Changing a nanobody against a DUF6455 domain-containing protein

The target is a DUF6455 domain-containing protein from Hyphomicrobiales.

Target sequence: MPNSRLLWATKEELSQRYALMDQMMEAQGVDVLAAIRVDGGLAFIEARAKCRYCQHAGVCRRWLLGDGGRRAADFCPNVAFFRSCPRLDS

Starting nanobody, numbered sequentially along the chain: QVQLQESGGGLVQAGGSLRLSCAAAGRTSSIYVIGWFRQAPGKEREFVGTMIISSGSTYYADSVKGRFIISRDNAKNTVYLQMNSLKPEDTAVYYCAARPKATSGGDDKIYWGQGTQVTVSS

Modelled complex:
Amino acid sequence: MPNSRLLWATKEELSQRYALMDQMMEAQGVDVLAAIRVDGGLAFIEARAKCRYCQHAGVCRRWLLGDGGRRAADFCPNVAFFRSCPRLDS
Amino acid sequence: QVQLQESGGGLVQAGGSLRLSCAAAGRTSSIYVIGWFRQAPGKEREFVGTMIISSGSTYYADSVKGRFIISRDNAKNTVYLQMNSLKPEDTAVYYCAARPKATSGGDDKIYWGQGTQVTVSS
Repeated sequence: MPNSRLLWATKEELSQRYALMDQMMEAQGVDVLAAIRVDGGLAFIEARAKCRYCQHAGVCRRWLLGDGGRRAADFCPNVAFFRSCPRLDS
Repeated sequence: QVQLQESGGGLVQAGGSLRLSCAAAGRTSSIYVIGWFRQAPGKEREFVGTMIISSGSTYYADSVKGRFIISRDNAKNTVYLQMNSLKPEDTAVYYCAARPKATSGGDDKIYWGQGTQVTVSS
């Protein structure tokens, strides 16, 4: 029988990864409503999967808090997708 | 294209309080995150705390949590660091830093102020 706290940690980990993606999209100036429609929604689903399994979550989290001088392109697997999305600042 | 100016540093006795200010100018409406870093002599610059502008959410280093409070005054484009229960270990140059949302050209550079000295005597 699986430990219920382990299951919650797994669900919490997924929620944290999706929250990081949402924060990164905001930091990149992405229009989220437009982004979810790119390529019929498939591009967004692929971007979610990349963040779910990303090996750079720690760097991403620190960067989003302003703790780091790198560009997002140096670590984020979704930067190309974000740059192709419609933007809120135009 | 964001300019940051710190003020409010000085000499204070251990256990005392000080409030730092960071005035932002330029393209301030684009700021995503703003906050505070510090550098003591002979040490690397370290994270103190920041605020995400859209939500007002704040985040702090463990060493200052519960003692330091970040707040803002949107009308003045100013962010504050209220430092309470100061310790000699808090002695450092304090820097304001901000990262705007990335431009269409992909620039997401962080901008730094000049720093303000805080000295906590025992």

Every structure and binding effect here is computed rather than measured.

Candidate 1 makes the change Y32S in the nanobody's CDR1, where Tyr32 rests against the target's Glu26, Ala27 and Leu64. Does it retain, exceed or fall short of the predicted binding of the incumbent, the best design so far?

Result: It falls far short. No reliable bound pose emerges, probably because serine is too small to replace the ring's packing.

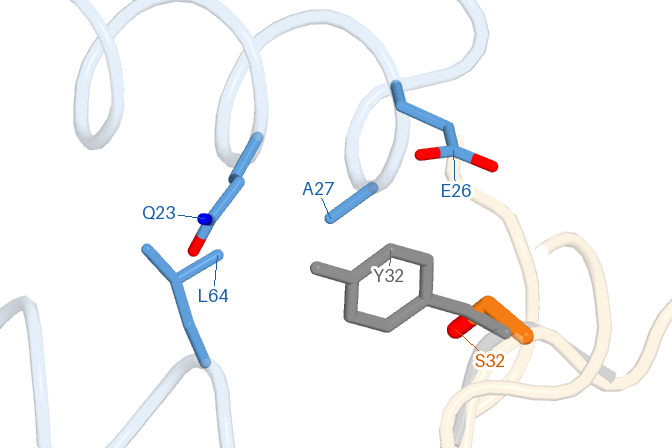
Y32S is overlaid on the incumbent's pose, with the old side chain gray, the new one orange and target Glu26, Ala27 and Leu64 blue. In every panel, a dashed line is a polar contact in that particular model; only those that persist from model to model count as bonds in the text.

Candidate 2 carries S54D in CDR2, where Ser54 hydrogen-bonds to target Glu26. Does predicted binding drop?

Result: Yes, it drops sharply. The nanobody cannot be placed with confidence. Aspartate likely turns a hydrogen bond into repulsion between negative charges.

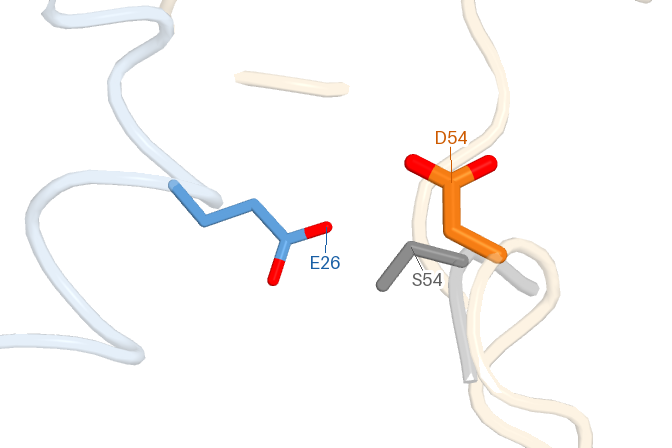
S54D is overlaid on the incumbent's pose beside target Glu26.

Candidate 3 combines V33F and A102Q. Val33 in CDR1 touches target Leu65, while Ala102 in CDR3 touches target Gln28 and hydrogen-bonds through its backbone to Ala27 and Arg87. Would this swap improve predicted binding?

Result: No, it is a setback. Gln102 keeps alanine's contacts, Phe33 spreads across target Leu64, Leu65 and Gly66, and framework Phe47 reaches Leu65. However, the nanobody's Arg99 and Asp108 lose hydrogen bonds to target Gly68 and Gln28. Added bulk at either site may shift the fit.

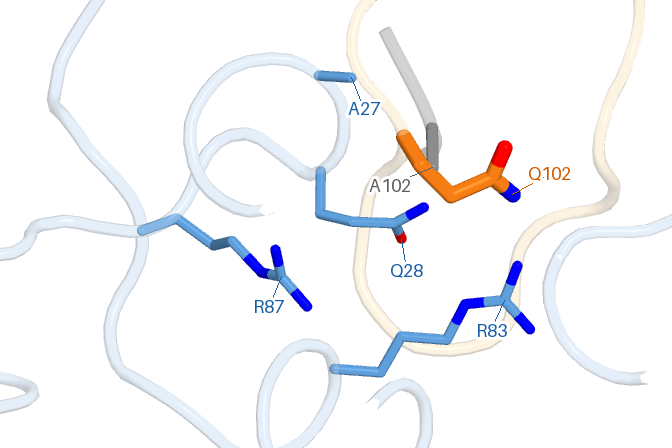
A102Q is shown with target Ala27, Gln28, Arg83 and Arg87.

Candidate 4 pairs Y32N with S104R. Nanobody Tyr32 covers target Glu26, Ala27 and Leu64, while Ser104 in CDR3 only grazes target Arg87. Which way does predicted affinity move?

Result: Steeply downward. No dependable pose is found. As with Y32S, losing the ring is a plausible cause, though this pair does not separate the changes.

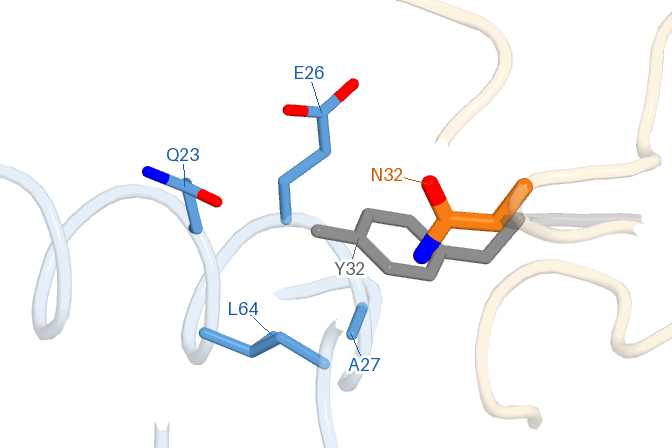
Y32N is shown with target Gln23, Glu26, Ala27 and Leu64.

Candidate 5 brings Y32W and Y59Q. Nanobody Tyr32 meets target Glu26, Ala27 and Leu64, and Tyr59 in CDR2 leans on target Leu65. What is the predicted consequence for engagement?

Result: Probably much weaker engagement. Trp32 keeps target Ala27 and Leu64 but trades Glu26 for Trp63, and Gln59 still touches Leu65. The larger ring may fit poorly, or polar glutamine may suit the leucine less well.

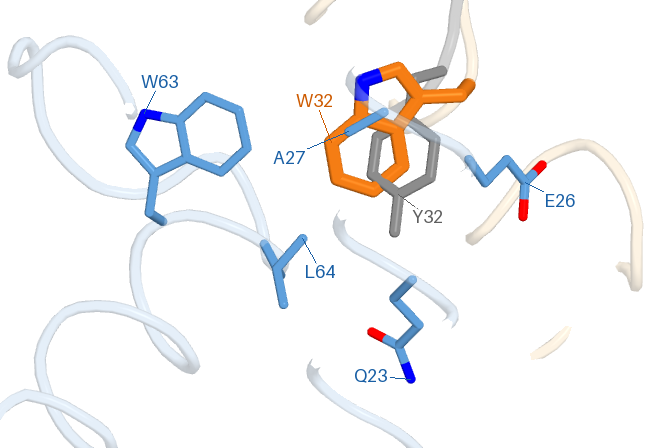
Y32W is shown with target Glu26, Ala27, Trp63 and Leu64.

Candidate 6 has V33T and I110Q. Nanobody Val33 sits against target Leu65, and Ile110 in CDR3 against target Gly66. How is the modelled bound state affected?

Result: It is strongly destabilised. Thr33 leaves target Leu65 and only brushes Leu64, while Gln110 stays on Gly66 and hydrogen-bonds to its backbone. Polar groups are costly to take out of water, and new hydrogen bonds may not repay that cost and the lost packing.

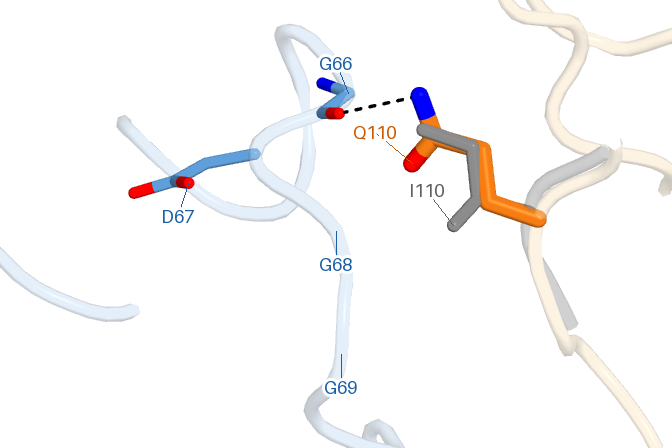
I110Q is shown with target Gly66, Asp67, Gly68 and Gly69.

Candidate 7 makes I110T alone, replacing the isoleucine that lies against target Gly66. Does it retain, exceed or fall short of the incumbent's predicted binding?

Result: It falls short. Thr110 makes no lasting contact, although nanobody Arg99 gains a hydrogen bond to the backbone of target Trp63. Threonine seems too short to cover the glycine.

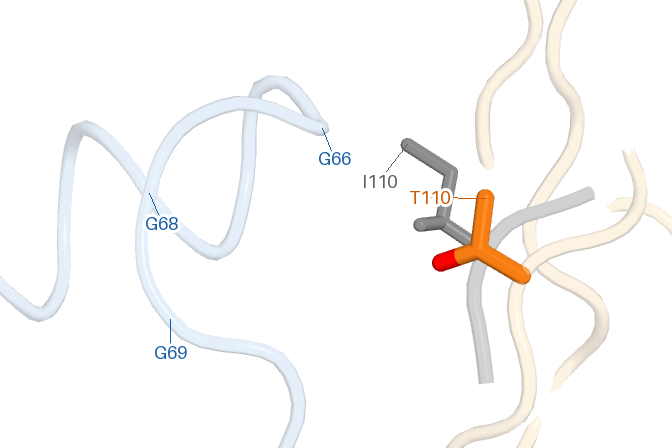
I110T is shown with target Gly66, Gly68 and Gly69.

Candidate 8 carries D108N in CDR3. Asp108 touches the target's Trp63 and Arg71 and hydrogen-bonds to its Gln28 and the backbone of its Ala72. Does computed binding drop?

Result: Yes, it drops a long way. The pose becomes uncertain. Asparagine is similar in size, so the site probably needs aspartate's negative charge or its pair of hydrogen-bond-accepting oxygens.

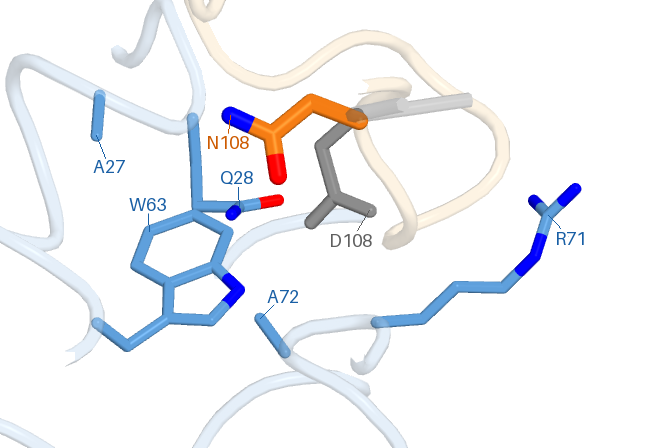
D108N is overlaid on the incumbent's pose with target Gln28, Trp63, Arg71 and Ala72.

Candidate 9 joins V33L to I110T, at nanobody positions that touch target Leu65 and Gly66 respectively. Would it improve on the incumbent's predicted binding?

Result: No, it is a large setback. Leu33 reaches both target residues, while Thr110 again has no stable partner. I110T is already unfavorable alone, but the contacts do not explain the larger loss here.

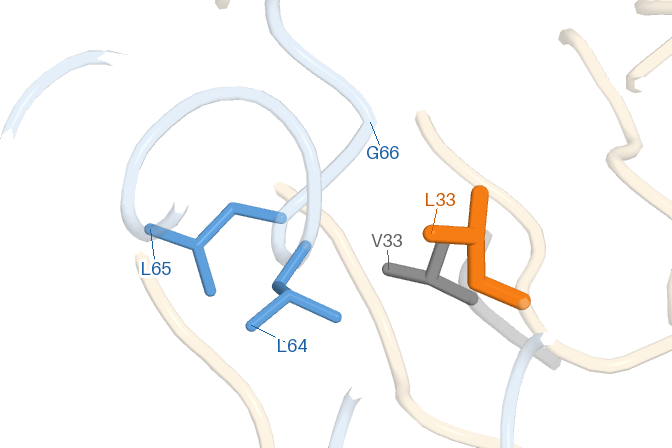
V33L is shown with target Leu64, Leu65 and Gly66.

Candidate 10 places K101M and G106E in CDR3. Lys101 rests on target Ala27, and Gly106 skims target Arg71 and Arg83. In which direction does computed affinity move?

Result: Far downward. Met101 shifts to target Gly29, and Glu106 finds no consistent partner. Nanobody Asp107 gains salt bridges to target Arg83 and Arg87, but its neighbour Asp108 loses target Gln28 and Trp63, and Ile110 leaves target Gly66. The loop appears to rearrange, giving up more than it gains.

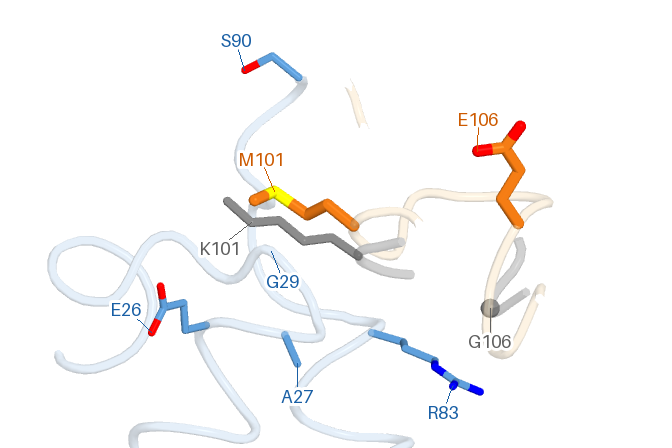
K101M and G106E are shown with target Ala27, Gly29 and Arg83.

Candidate 11 makes S104R alone, replacing the serine that grazes target Arg87. What consequence do you predict for engagement?

Result: Probably stronger engagement, and S104R is carried forward in the new incumbent. Arg104 lies against target Arg87 despite their shared positive charge. Arginines can stack their flat ends, so packing may outweigh repulsion. This also points to Y32N as the liability in candidate 4.

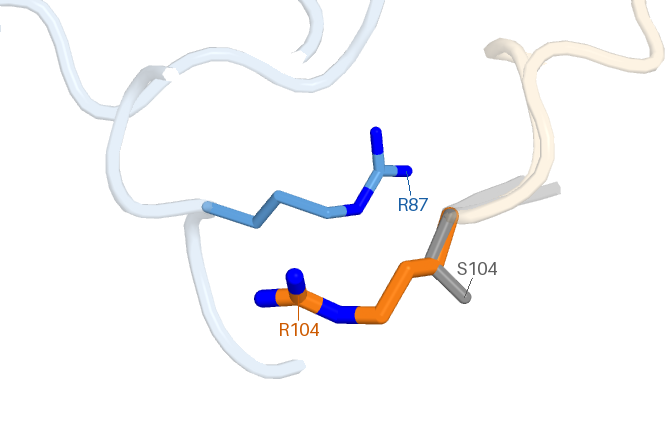
S104R is shown with target Arg87.

Candidate 12 adds V33L to this incumbent, whose Val33 touches target Leu65. How would you characterise the impact on the modelled bound state?

Result: It is essentially unaltered, and the incumbent keeps valine. Leu33 touches target Leu65 and Gly66, suggesting room for a slightly larger aliphatic side chain but no reward for it.

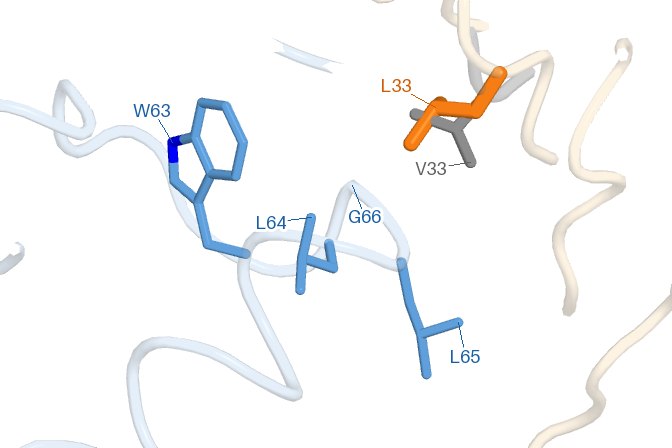
V33L is shown with target Trp63, Leu64, Leu65 and Gly66.

Candidate 13 combines V33I and S54Y. The nanobody's Val33 meets target Leu65, and its Ser54 hydrogen-bonds to target Glu26. Does the candidate retain, exceed or fall short of the incumbent's expected binding?

Result: It falls far short, with no trustworthy pose. Tyrosine may be too long to put its hydroxyl where serine does, though isoleucine could also contribute.

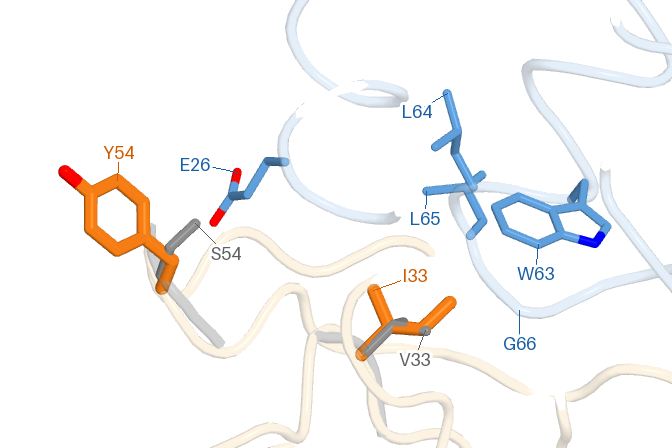
V33I and S54Y are overlaid on the incumbent's pose with target Glu26, Leu64 and Leu65.

Candidate 14 carries Y32R and D108S. The incumbent's Tyr32 covers target Glu26, Ala27 and Leu64, while its Asp108 touches target Trp63 and Arg71 and hydrogen-bonds to the Ala72 backbone. Does predicted binding drop?

Result: Yes, it drops heavily. No convincing pose remains. Replacing either residue alone is costly in earlier candidates, so losing the ring and losing the carboxylate may both matter.

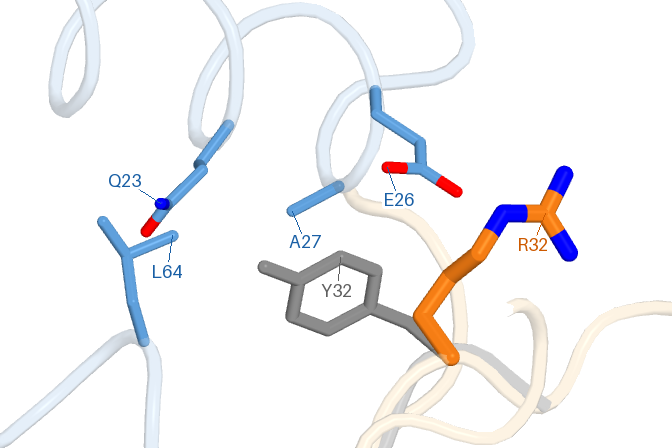
Y32R is overlaid on the incumbent's pose with target Glu26, Ala27 and Leu64.

Candidate 15 pairs Y32F with Y59T. The nanobody's Tyr32 lies on target Glu26, Ala27 and Leu64, and its Tyr59 on target Leu65. Would this swap improve predicted binding?

Result: Yes, it is an improvement, and both changes join the incumbent. Phe32 and Thr59 keep the same partners, so the contacts do not explain the gain. Shedding a hydroxyl at 32 or bulk at 59 might ease the fit, but neither is tested alone.

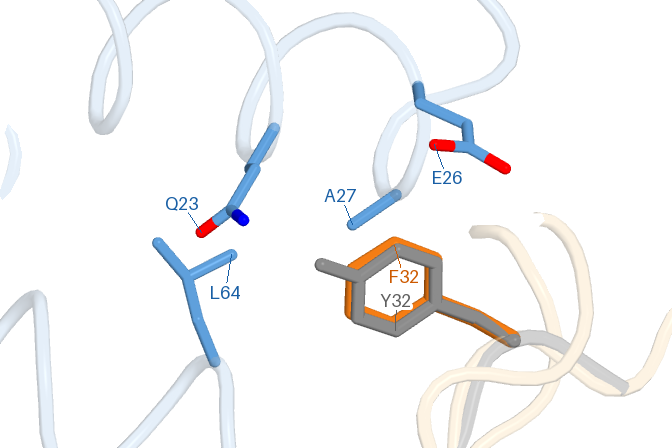
Y32F is shown with target Gln23, Glu26, Ala27 and Leu64.

Candidate 16 puts P100Y and I110N in CDR3. Pro100 lightly brushes target Ala27, and Ile110 rests on target Gly66. Which way does predicted affinity move?

Result: Sharply downward. Tyr100 holds no regular contact, and Asn110 exchanges packing on target Gly66 for a hydrogen bond to its backbone. Despite gains elsewhere, the nanobody's Lys101, Asp107 and Asp108 lose their respective links to target Ala27, Arg71 and Gln28. Removing proline's rigidity or isoleucine's packing may unsettle the loop.

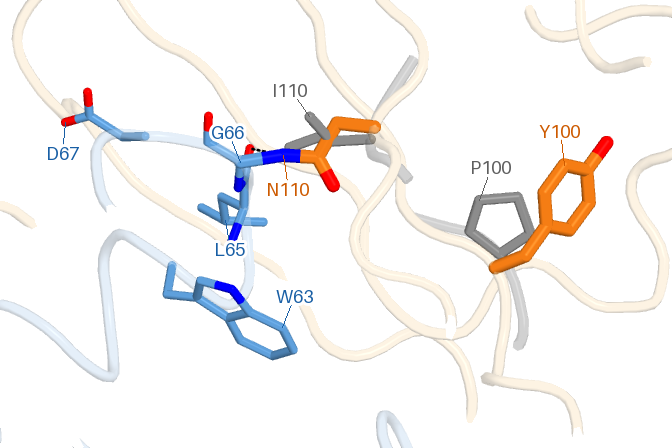
P100Y and I110N are shown with target Trp63, Leu65, Gly66 and Asp67, with the incumbent overlaid on the new pose.

The best design overall is candidate 15, which carries Y32F, Y59T and S104R and is predicted to bind better than the start, with a confidently modelled interface.

Final sequence: QVQLQESGGGLVQAGGSLRLSCAAAGRTSSIFVIGWFRQAPGKEREFVGTMIISSGSTTYADSVKGRFIISRDNAKNTVYLQMNSLKPEDTAVYYCAARPKATRGGDDKIYWGQGTQVTVSS

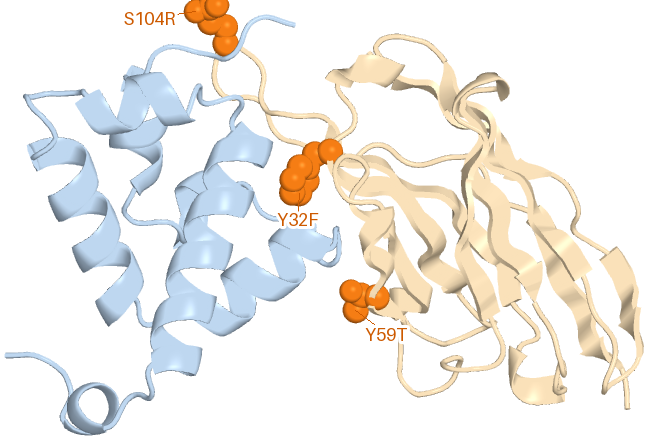
The final complex shows the target in pale blue and the nanobody in pale orange, with the changed side chains as orange spheres.

The predictions favor a nanobody that packs closely against the target's helical Glu26, Ala27, Leu64 and Leu65 and the loop at Gly66. On the nanobody, that means phenylalanine or tyrosine at 32, valine or leucine at 33, and isoleucine at 110, with Phe32 and Thr59 favored as a pair. They also favor a small hydroxyl at 54 for target Glu26, aspartate at 108 for target Gln28 and Ala72, and arginine at 104 beside target Arg87. The nanobody's Thr50, Arg99 and Ala102 supply hydrogen bonds to the target's backbone, and its Asp107 forms a salt bridge with target Arg71.

The predictions argue against removing the ring at 32, facing target Glu26 with an acid at 54, neutralising 108 or making 110 polar. A new hydrogen bond or salt bridge appears to be a poor trade when it displaces the existing packing.